User: What is the target?

Advisor: It is a HEPN domain-containing protein from Methanobacteriaceae, possibly just one domain of it. The binder is a nanobody, and the site is a mostly helical surface with a short loop.

User: Here is the target sequence: MDEVTALFNKAKNKLKNSKVLYEHGGYGDSVTLSYYAMFLSAKTLLIKRKCKFGKTHQNLIKEFSRVYVHEDTFDYNIYKYLASTQYLREEVDYNPIDRIDERIAKQKINQAEKFIKESEKFI

And the starting nanobody: QVQLQESGGGLVQAGGSLRLSCAVSGITVSTAYMYWYRQAPGKQRELVAIITTSGFTAYADSAKGRFTISRDNTKNTVYLQMDNLKPEDTAVYYCNADSGFDDYWGQGTQVTVSS

Computed backbone of the complex, before any changes:
Amino acid sequence: MDEVTALFNKAKNKLKNSKVLYEHGGYGDSVTLSYYAMFLSAKTLLIKRKCKFGKTHQNLIKEFSRVYVHEDTFDYNIYKYLASTQYLREEVDYNPIDRIDERIAKQKINQAEKFIKESEKFI
Amino acid sequence: QVQLQESGGGLVQAGGSLRLSCAVSGITVSTAYMYWYRQAPGKQRELVAIITTSGFTAYADSAKGRFTISRDNTKNTVYLQMDNLKPEDTAVYYCNADSGFDDYWGQGTQVTVSS
């Protein structure tokens, strides 16, 4: 199994675990895993094109936007799911107790599913 | 190198108790999503218990009220306390860590509950 396929399968596994946490009431953790599913998908696509990117999540997401959204056809609204979920995950890390409910966790699962589906067009 | 090593399994009579341990090396257990799974002969692997990085815990319906997952960060170890054991709890129990972007499994420990 090549590196691109292995990394993309890890992204799908993060989405699977996000759903497990959602089903058991772990809504904050579910959002975190939905984020990692989208982040790994974006990282996989950058690796597939042999793109160089910085070590921070923000630098990777910026490079992904440049290569796949601005210079190609990755859907901008689906790309925004990754950016908005990174922001939300950072807020949960600082204020975890009362910002993530079932509705938000389900929304982020749906967004991660769409992100993975859009990413498959470029694999 | 990340290693997960389960221990504490064995033969026990119905109604008894066991404590399983999952000793973790190569990662800090508090930074991982930790799971216990089990697999009985002829059955699919099933979730038993979850402890997350935030300390949230959850259990499969078959385990609720009898099993308790816990974590000792100073020993880098996750535990599964199993009380009031039943013959249907007989299985190989596996520790699983979802850490960063990687997934790790232990080799499993046998639990056998006799009637």
């Amino acid at each position: 199994m090549d590196e691109v396929t292995a990394l993309f399968n890890k992204a799908k596994n993060k989405l699977k675990n996000s759903k497990v946490l959602y089903e058991h009431g772990g809504y904050g953790d579910s959002v975190t895993l939905s984020y990692y599913a989208m982040f790994l998908s974006a990282k996989t696509l950058l690796i597939k094109r042999k793109c160089k990117f910085g070590k921070t999540h923000q630098n990777l997401i910026k490079e992904f936007s440049r290569v796949y959204v601005h210079e190609d056809t990755f859907d901008y609204n689906i790309y925004k799911y990754l950016a908005s979920t990174q922001y939300l995950r950072e807020e949960v890390d600082y204020n975890p107790i009362d910002r993530i409910d079932e509705r938000i966790a389900k929304q982020k699962i749906n967004q991660a599913e769409k992100f993975i589906k859009e990413s498959e067009k470029f694999i | 190198q990340v290693q997960l090593q389960e221990s504490g399994g064995g033969l026990v009579q119905a109604g008894g108790s066991l404590r399983l341990s999952c000793a973790v090396s190569g990662i800090t257990v508090s930074t991982a999503y930790m799971y216990w799974y089990r697999q009985a002969p002829g059955k699919q692997r099933e979730l038993v218990a979850i402890i997350t990085t935030s300390g949230f815990t959850a259990y499969a319906d078959s385990a609720k009220g009898r099993f308790t997952i816990s974590r000792d960060n100073t020993k880098n170890t996750v535990y599964l306390q199993m009380d009031n054991l039943k013959p249907e709890d007989t299985a190989v129990y596996y520790c699983n860590a979802d850490s960063g972007f990687d997934d790790y499994w232990g080799q499993g420990t046998q639990v056998t509950v006799s009637s």

What does the site offer?

Advisor: Both chains are numbered sequentially, without an antibody numbering scheme. The target presents charged Lys10, Lys14 and Asp29, polar Asn13, Asn17 and His24, a loop at Gly25 and Gly26, and hydrophobic residues including Val20, Leu21, Leu33, Tyr36, Phe39 and Leu40. All structures and binding outcomes here are computational estimates, and none has been measured.

User: The starting nanobody is the current lead. What does p.Ala58Ser/p.Asp98Leu do to it?

Advisor: Computed binding goes down sharply. In the lead, Ala58 in CDR2 rests against target His24, while Asp98 in CDR3 forms a salt bridge with target Lys14 and a hydrogen bond with Asn17. Leucine can make neither bond, a plausible cause, but the variant cannot be placed reliably and the two substitutions cannot be separated.

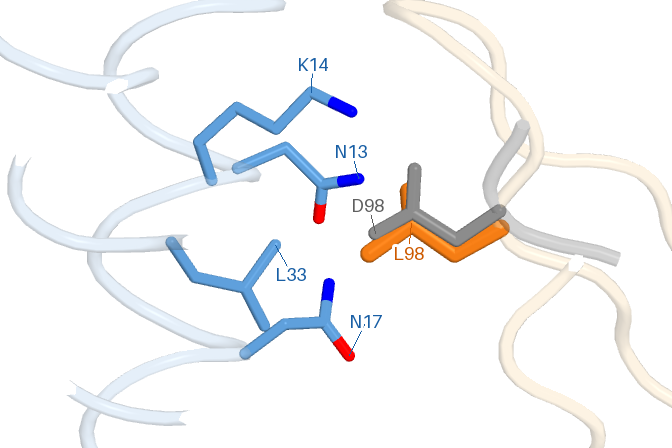
The p.Asp98Leu site beside target Lys14 and Asn17, with the old side chain gray, the new one orange and target residues blue. Here and below, any dashes link polar atoms that lie close in one sampled model; the discussion ignores those that don't recur across predictions.

User: And p.Thr52Arg/p.Phe101Gln?

Advisor: The predicted effect is strongly negative. The lead's Thr52 in CDR2 hydrogen-bonds to target Asp29, and its Phe101 in CDR3 lies against target Tyr36, Phe39 and Leu40. No dependable binding mode emerges. Arginine may be too large despite its complementary charge, and glutamine is less suited to a hydrophobic patch.

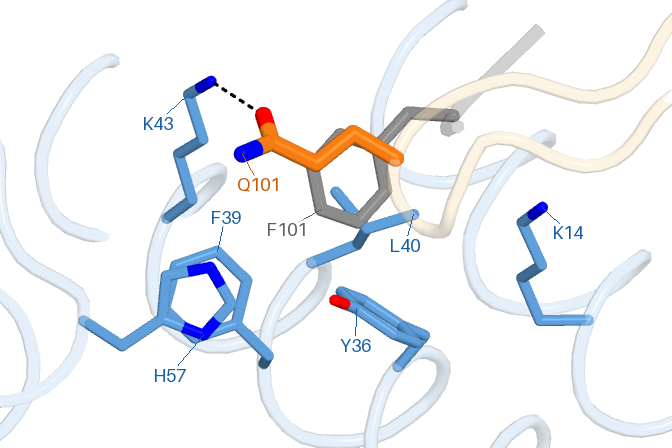
A close-up of p.Phe101Gln with target Tyr36, Phe39 and Leu40.

User: How does p.Thr53Val/p.Ser54Lys fare?

Advisor: Computed binding is essentially unchanged, so the lead stays. In CDR2, Thr53 only grazes target Asp29, and valine makes no lasting contact. Lys54 gives up serine's hydrogen bond to Asp29 and just brushes target Asp93, suggesting that bond is dispensable.

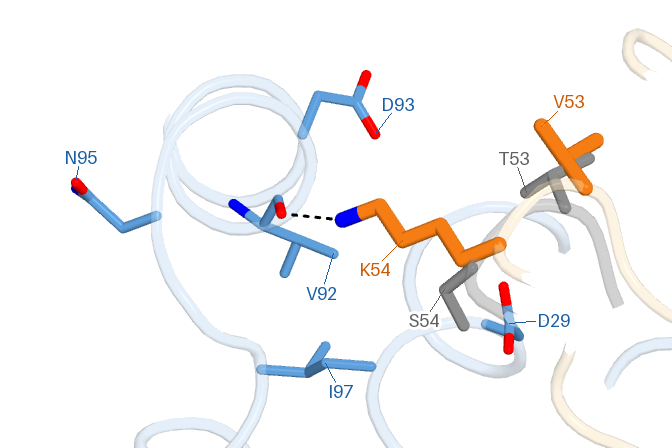
The p.Thr53Val/p.Ser54Lys pair near target Asp29 and Asp93.

User: What about p.Tyr35Trp/p.Phe101Ser?

Advisor: The predicted effect is neutral, and neither is kept. Position 35 in CDR1 trades target Leu21 for Asn17, while Ser101 scarcely reaches the patch that phenylalanine covers. Binder Phe56 gains contact with target His24. Either gains offset losses, or the ring at 101 contributes less than its contacts suggest.

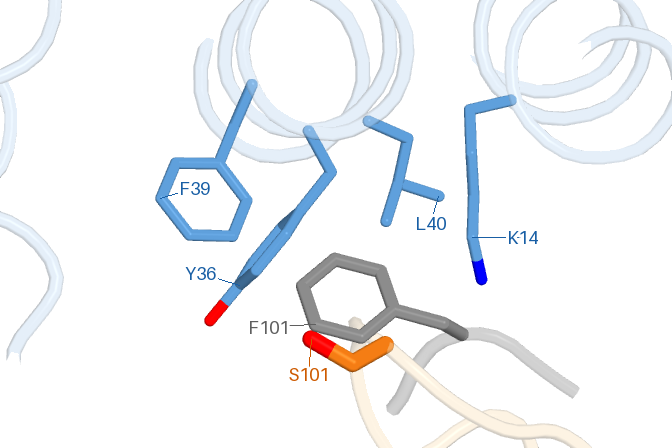
A view of p.Phe101Ser with target Tyr36, Phe39 and Leu40.

User: Next is p.Thr52His/p.Asp98Thr.

Advisor: This is expected to be a much weaker binder. The substitutions replace the lead's partners for target Asp29 and Lys14 together, putting a ring at 52 and removing the charge at 98. The modelled placement is unreliable, so either could be responsible.

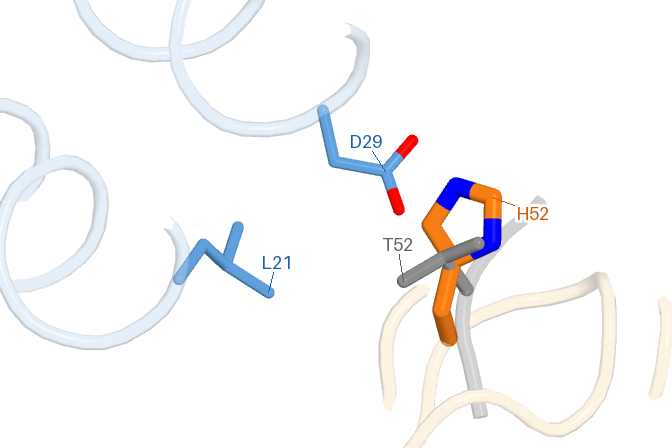
The p.Thr52His site beside target Leu21 and Asp29.

User: What does p.Phe56His do?

Advisor: It is predicted to improve binding and becomes the current lead. Phe56 in CDR2 leans on target Leu21, Gly25 and Gly26. Histidine still lies against Gly26 and adds hydrogen bonds to the backbone of His24 and Gly26, so a polar ring seems to suit this exposed backbone. Elsewhere, framework Tyr37 gains hydrogen bonds to target Asn13 and Asn17, and binder Ile50 reaches Asn17, although Phe101 loses target Leu40.

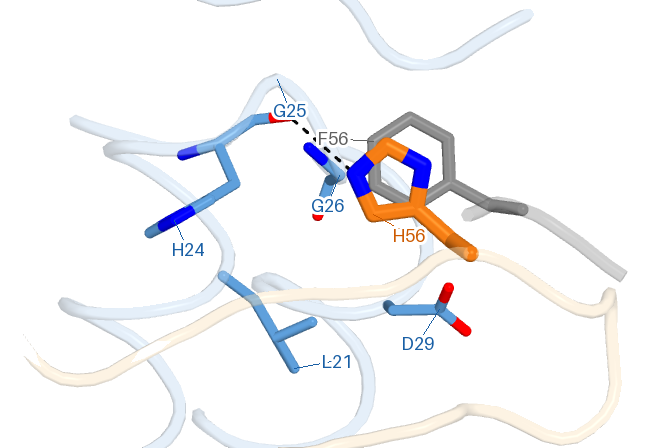
A close-up of p.Phe56His with target His24, Gly25 and Gly26.

User: On that lead, what about p.Thr52His/p.Ala58Ile?

Advisor: Computed binding drops steeply. In the lead, Thr52 sits against target Leu21 and bonds to Asp29, while Ala58 nestles among target Val20, Leu21 and His24. Both replacements are bulkier, so crowding is plausible, but there is no trustworthy arrangement to confirm it.

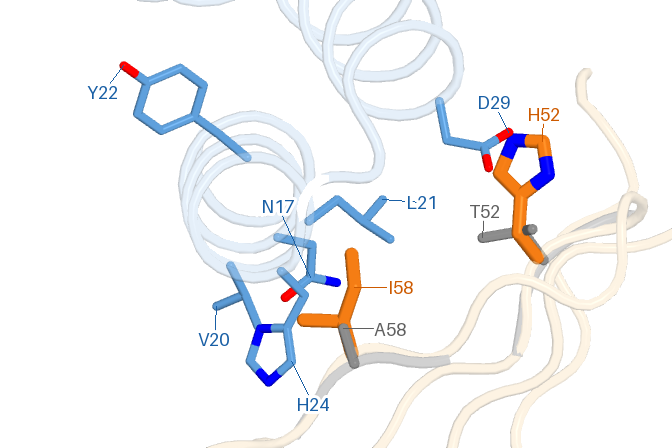
The p.Thr52His/p.Ala58Ile variant laid onto the earlier design's pose, near target Val20, Leu21, His24 and Asp29.

User: And p.Gly100Tyr?

Advisor: The predicted effect is negative. Gly100 in CDR3 only skims target Lys14 and Tyr36. Tyrosine settles against Tyr36, but binder Tyr37 loses its hydrogen bond to target Asn13. Accommodating the ring may shift the nanobody enough to outweigh the new contact.

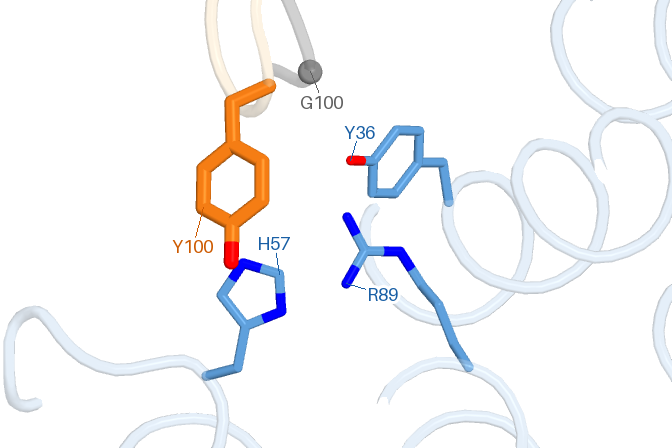
The p.Gly100Tyr site with target Tyr36, His57 and Arg89.

User: How about p.Tyr33Lys/p.Gly100Asn?

Advisor: The pair is predicted to impair binding. Tyr33 in CDR1 hydrogen-bonds to target Asp29 and covers Thr32 and Leu33. Lysine forms a salt bridge with Asp29 but leaves Thr32, while Asn100 remains as peripheral as glycine. Binder Phe101 gains a backbone bond to target Lys10 and regains Leu40. These additions may not make up for the lost ring at 33, though Asn100 could also contribute.

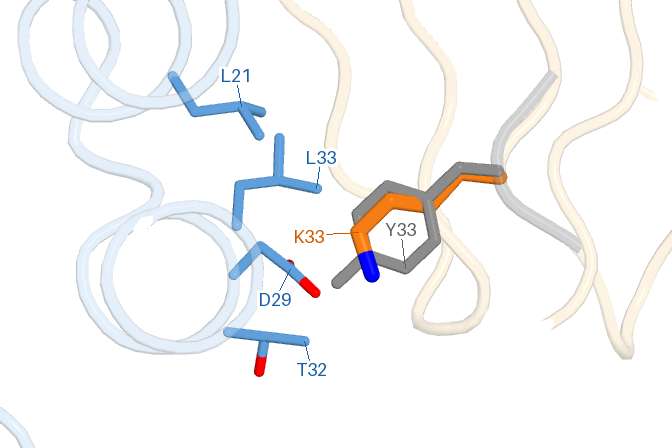
A view of p.Tyr33Lys with target Asp29, Thr32 and Leu33.

User: What happens with p.Tyr33Leu/p.Phe101Val?

Advisor: Computed binding goes down. At binder position 33, leucine keeps only target Leu33, and binder Ser54 also loses its bond to target Asp29. Val101 contacts target Tyr36 and Phe39, where the lead's phenylalanine contacts Phe39 and His57. Thinner coverage around Asp29 is a possible cause, but neither substitution is isolated.

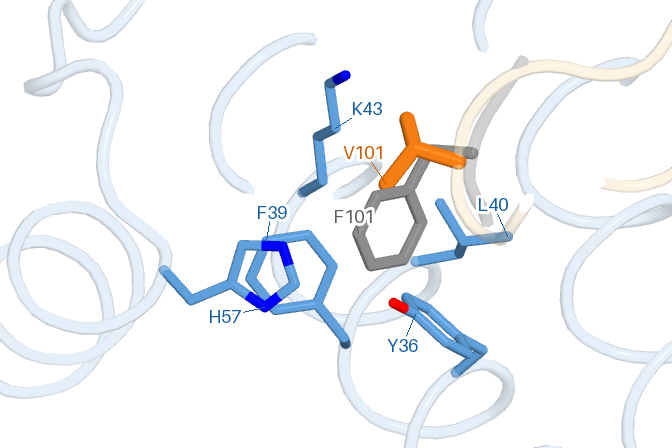
The p.Phe101Val site beside target Tyr36, Phe39 and His57.

User: And p.Thr52Ile alone?

Advisor: Its predicted effect is heavily negative. Isoleucine still touches target Leu21 and Asp29 but lacks the hydroxyl that bonds to Asp29. Other hydrogen bonds disappear too, from binder Tyr37 to target Asn13, Ser54 to Asp29, and His56 to Gly26. A small hydroxyl-bearing residue appears to hold this region in register, which fits the results with arginine and histidine.

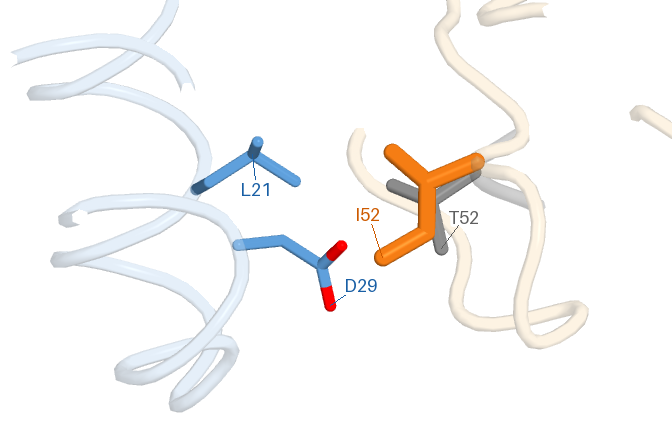
A close-up of p.Thr52Ile with target Leu21 and Asp29.

User: What does p.Ile50Tyr give?

Advisor: A far weaker binder is expected. The lead's Ile50 in CDR2 fits against target Asn17, Val20 and Leu21. With tyrosine, no convincing complex is modelled, perhaps because the long, rigid ring cannot fit that space.

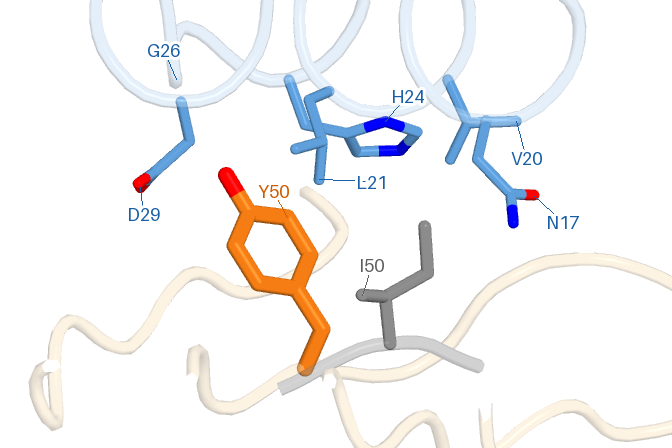
The p.Ile50Tyr site among target Asn17, Val20 and Leu21.

User: Next is p.Tyr33Phe/p.Phe101Met.

Advisor: Computed binding goes up, making this the current lead. Phe33 gives up the hydrogen bond to target Asp29 but keeps its packing on Asp29, Thr32 and Leu33 and adds Leu21. Flexible Met101 spreads over target Tyr36, Phe39, Leu40 and Lys43, in place of Phe39 and His57. Broader packing probably helps, although the credit belongs to the pair.

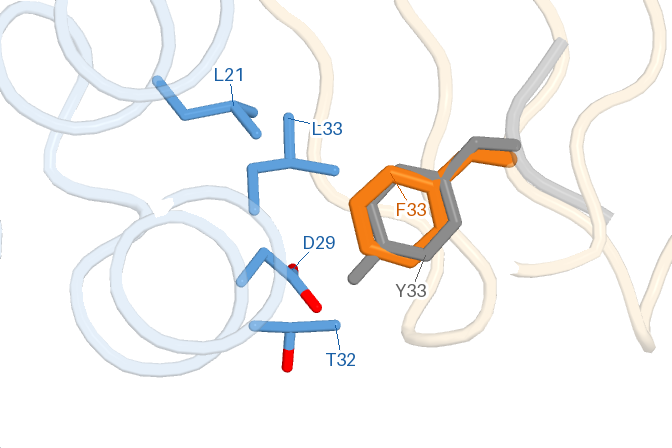
A view of p.Tyr33Phe with target Leu21, Asp29, Thr32 and Leu33.

User: How does p.Ala58Gln/p.Tyr59Phe compare with that?

Advisor: It is predicted to impair binding severely. Gln58 bonds to the backbone of target His24 but loses alanine's contact with Val20, and neighbouring Phe59 lacks the backbone bond that Tyr59 makes to His24. Binder His56 loses both bonds to the target backbone, and Ile50 loses Val20. CDR2 seems to be displaced, which new bonds from binder Met101 and Asp102 to target Lys43 do not offset.

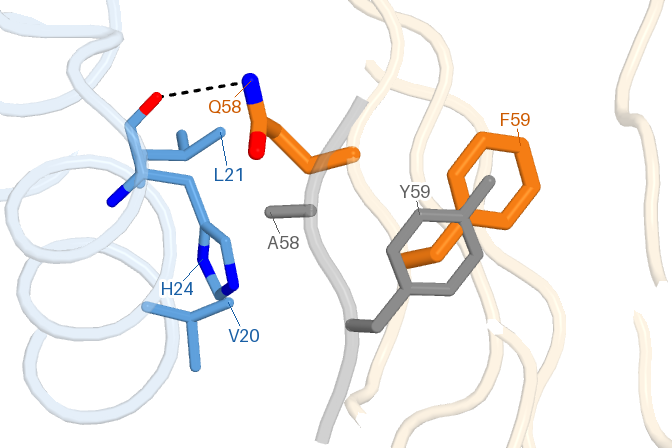
The p.Ala58Gln/p.Tyr59Phe pair beside target Val20, Leu21 and His24.

User: What about p.Ser54Arg/p.Gly100Asp?

Advisor: Computed binding holds level, and the lead stays. Arg54 replaces serine's hydrogen bond to target Asp29 with a salt bridge. Asp100 loses the backbone bond that glycine makes to target Lys14 in this lead and only brushes Tyr36 and His57. Binder Met101 also loses target Lys43.

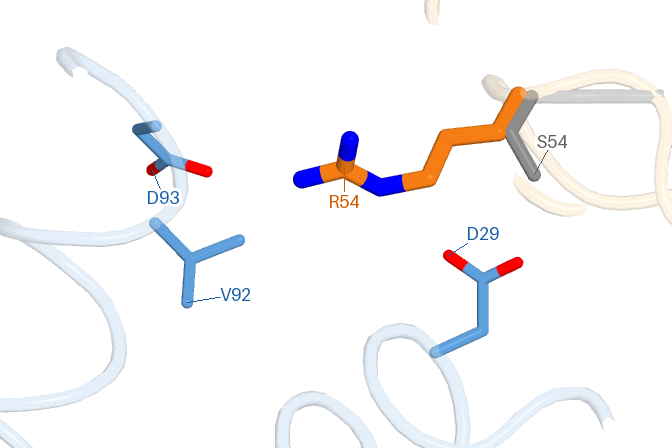
A close-up of p.Ser54Arg with target Asp29 and Asp93.

User: And p.Phe33Ala/p.Thr53Tyr?

Advisor: The predicted effect is markedly negative. Ala33 keeps none of phenylalanine's contacts with target Leu21, Asp29, Thr32 and Leu33. Tyr53, replacing a marginal threonine, hydrogen-bonds to Thr32, while binder Ala58 loses target Val20. The missing ring is the likeliest explanation, though it is not isolated.

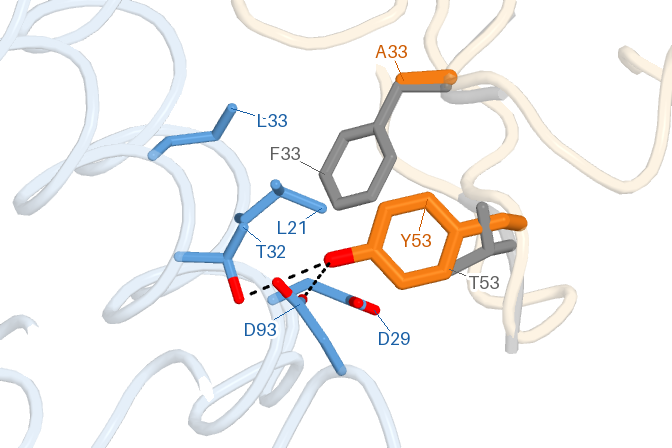
The p.Phe33Ala/p.Thr53Tyr pair near target Leu21, Asp29, Thr32 and Leu33.

User: What does p.Gly100Asp do by itself?

Advisor: No real change in binding is predicted, so it is not adopted. The backbone bond to target Lys14 again disappears, as does binder Met101's contact with target Lys43, and aspartate merely grazes target His57. This also implies that Arg54's salt bridge adds little.

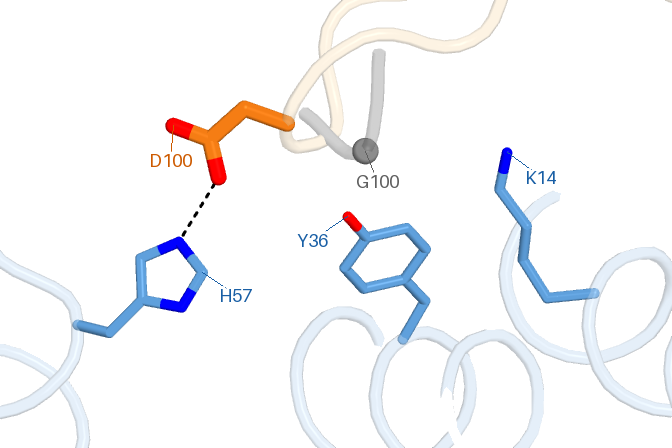
The p.Gly100Asp site with target Lys14, Tyr36 and His57.

User: And p.Ser99Lys/p.Gly100Asp?

Advisor: This is expected to be a stronger binder and becomes the current lead. Neither serine nor lysine at 99 in CDR3 holds a target contact. Asp100 again loses target Lys14 and stays peripheral, and Met101 loses Lys43, but binder Asp103 gains a salt bridge with Lys14. Since Asp100 alone is neutral, Lys99 makes the difference on this background, perhaps indirectly by reshaping the loop.

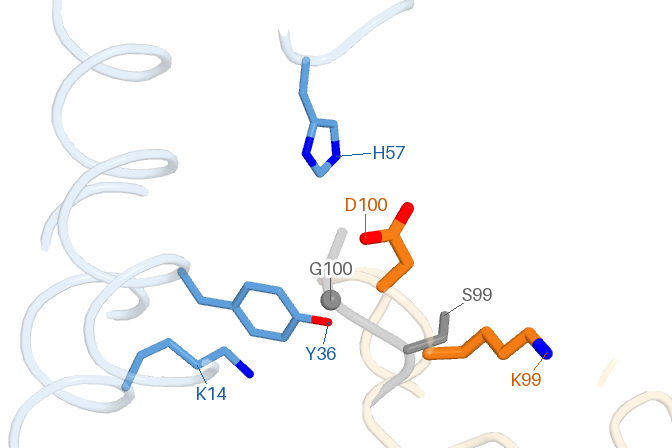
A view of p.Ser99Lys/p.Gly100Asp near target Lys14, Tyr36 and His57.

User: Which design comes out best overall?

Advisor: That last one, carrying p.Tyr33Phe/p.Phe56His/p.Ser99Lys/p.Gly100Asp/p.Phe101Met. It is predicted to bind far more strongly than the start, with a confidently modelled interface.

Its sequence is: QVQLQESGGGLVQAGGSLRLSCAVSGITVSTAFMYWYRQAPGKQRELVAIITTSGHTAYADSAKGRFTISRDNTKNTVYLQMDNLKPEDTAVYYCNADKDMDDYWGQGTQVTVSS

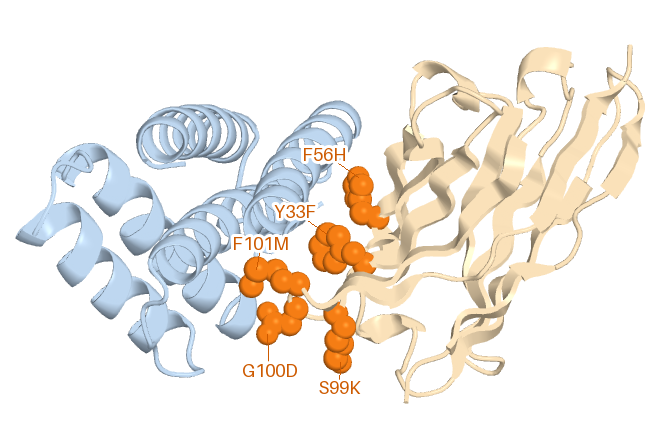
The whole final complex, with the target pale blue, the binder pale orange and side chains that differ from the start as orange spheres.

User: What does this target want from a binder?

Advisor: The predictions favor a close-fitting CDR2, with Thr52 bonding to target Asp29, Ile50 and a small residue at 58 against target Val20 and Leu21, and His56 bonding to the backbone of target His24 and Gly26. They also favor an aromatic ring at binder position 33 over target Leu21, Thr32 and Leu33, with no hydroxyl required.

In the best model, binder Tyr37 bonds to target Asn13 and Asn17, while Asp98 and Asp103 meet target Lys14, with Asp103 also reaching Lys10. Met101 covers target Tyr36, Phe39 and Leu40, though that position appears more forgiving, as does 54. The pairing of Lys99 and Asp100 is favored despite little direct contact.

The predictions argue against larger side chains at binder positions 50 and 52 and against tyrosine at 100. On evidence from paired substitutions only, they also discourage enlarging 58, removing the ring at 33 or losing the acid at 98. A new salt bridge to target Asp29 brings no predicted gain in either variant that forms one.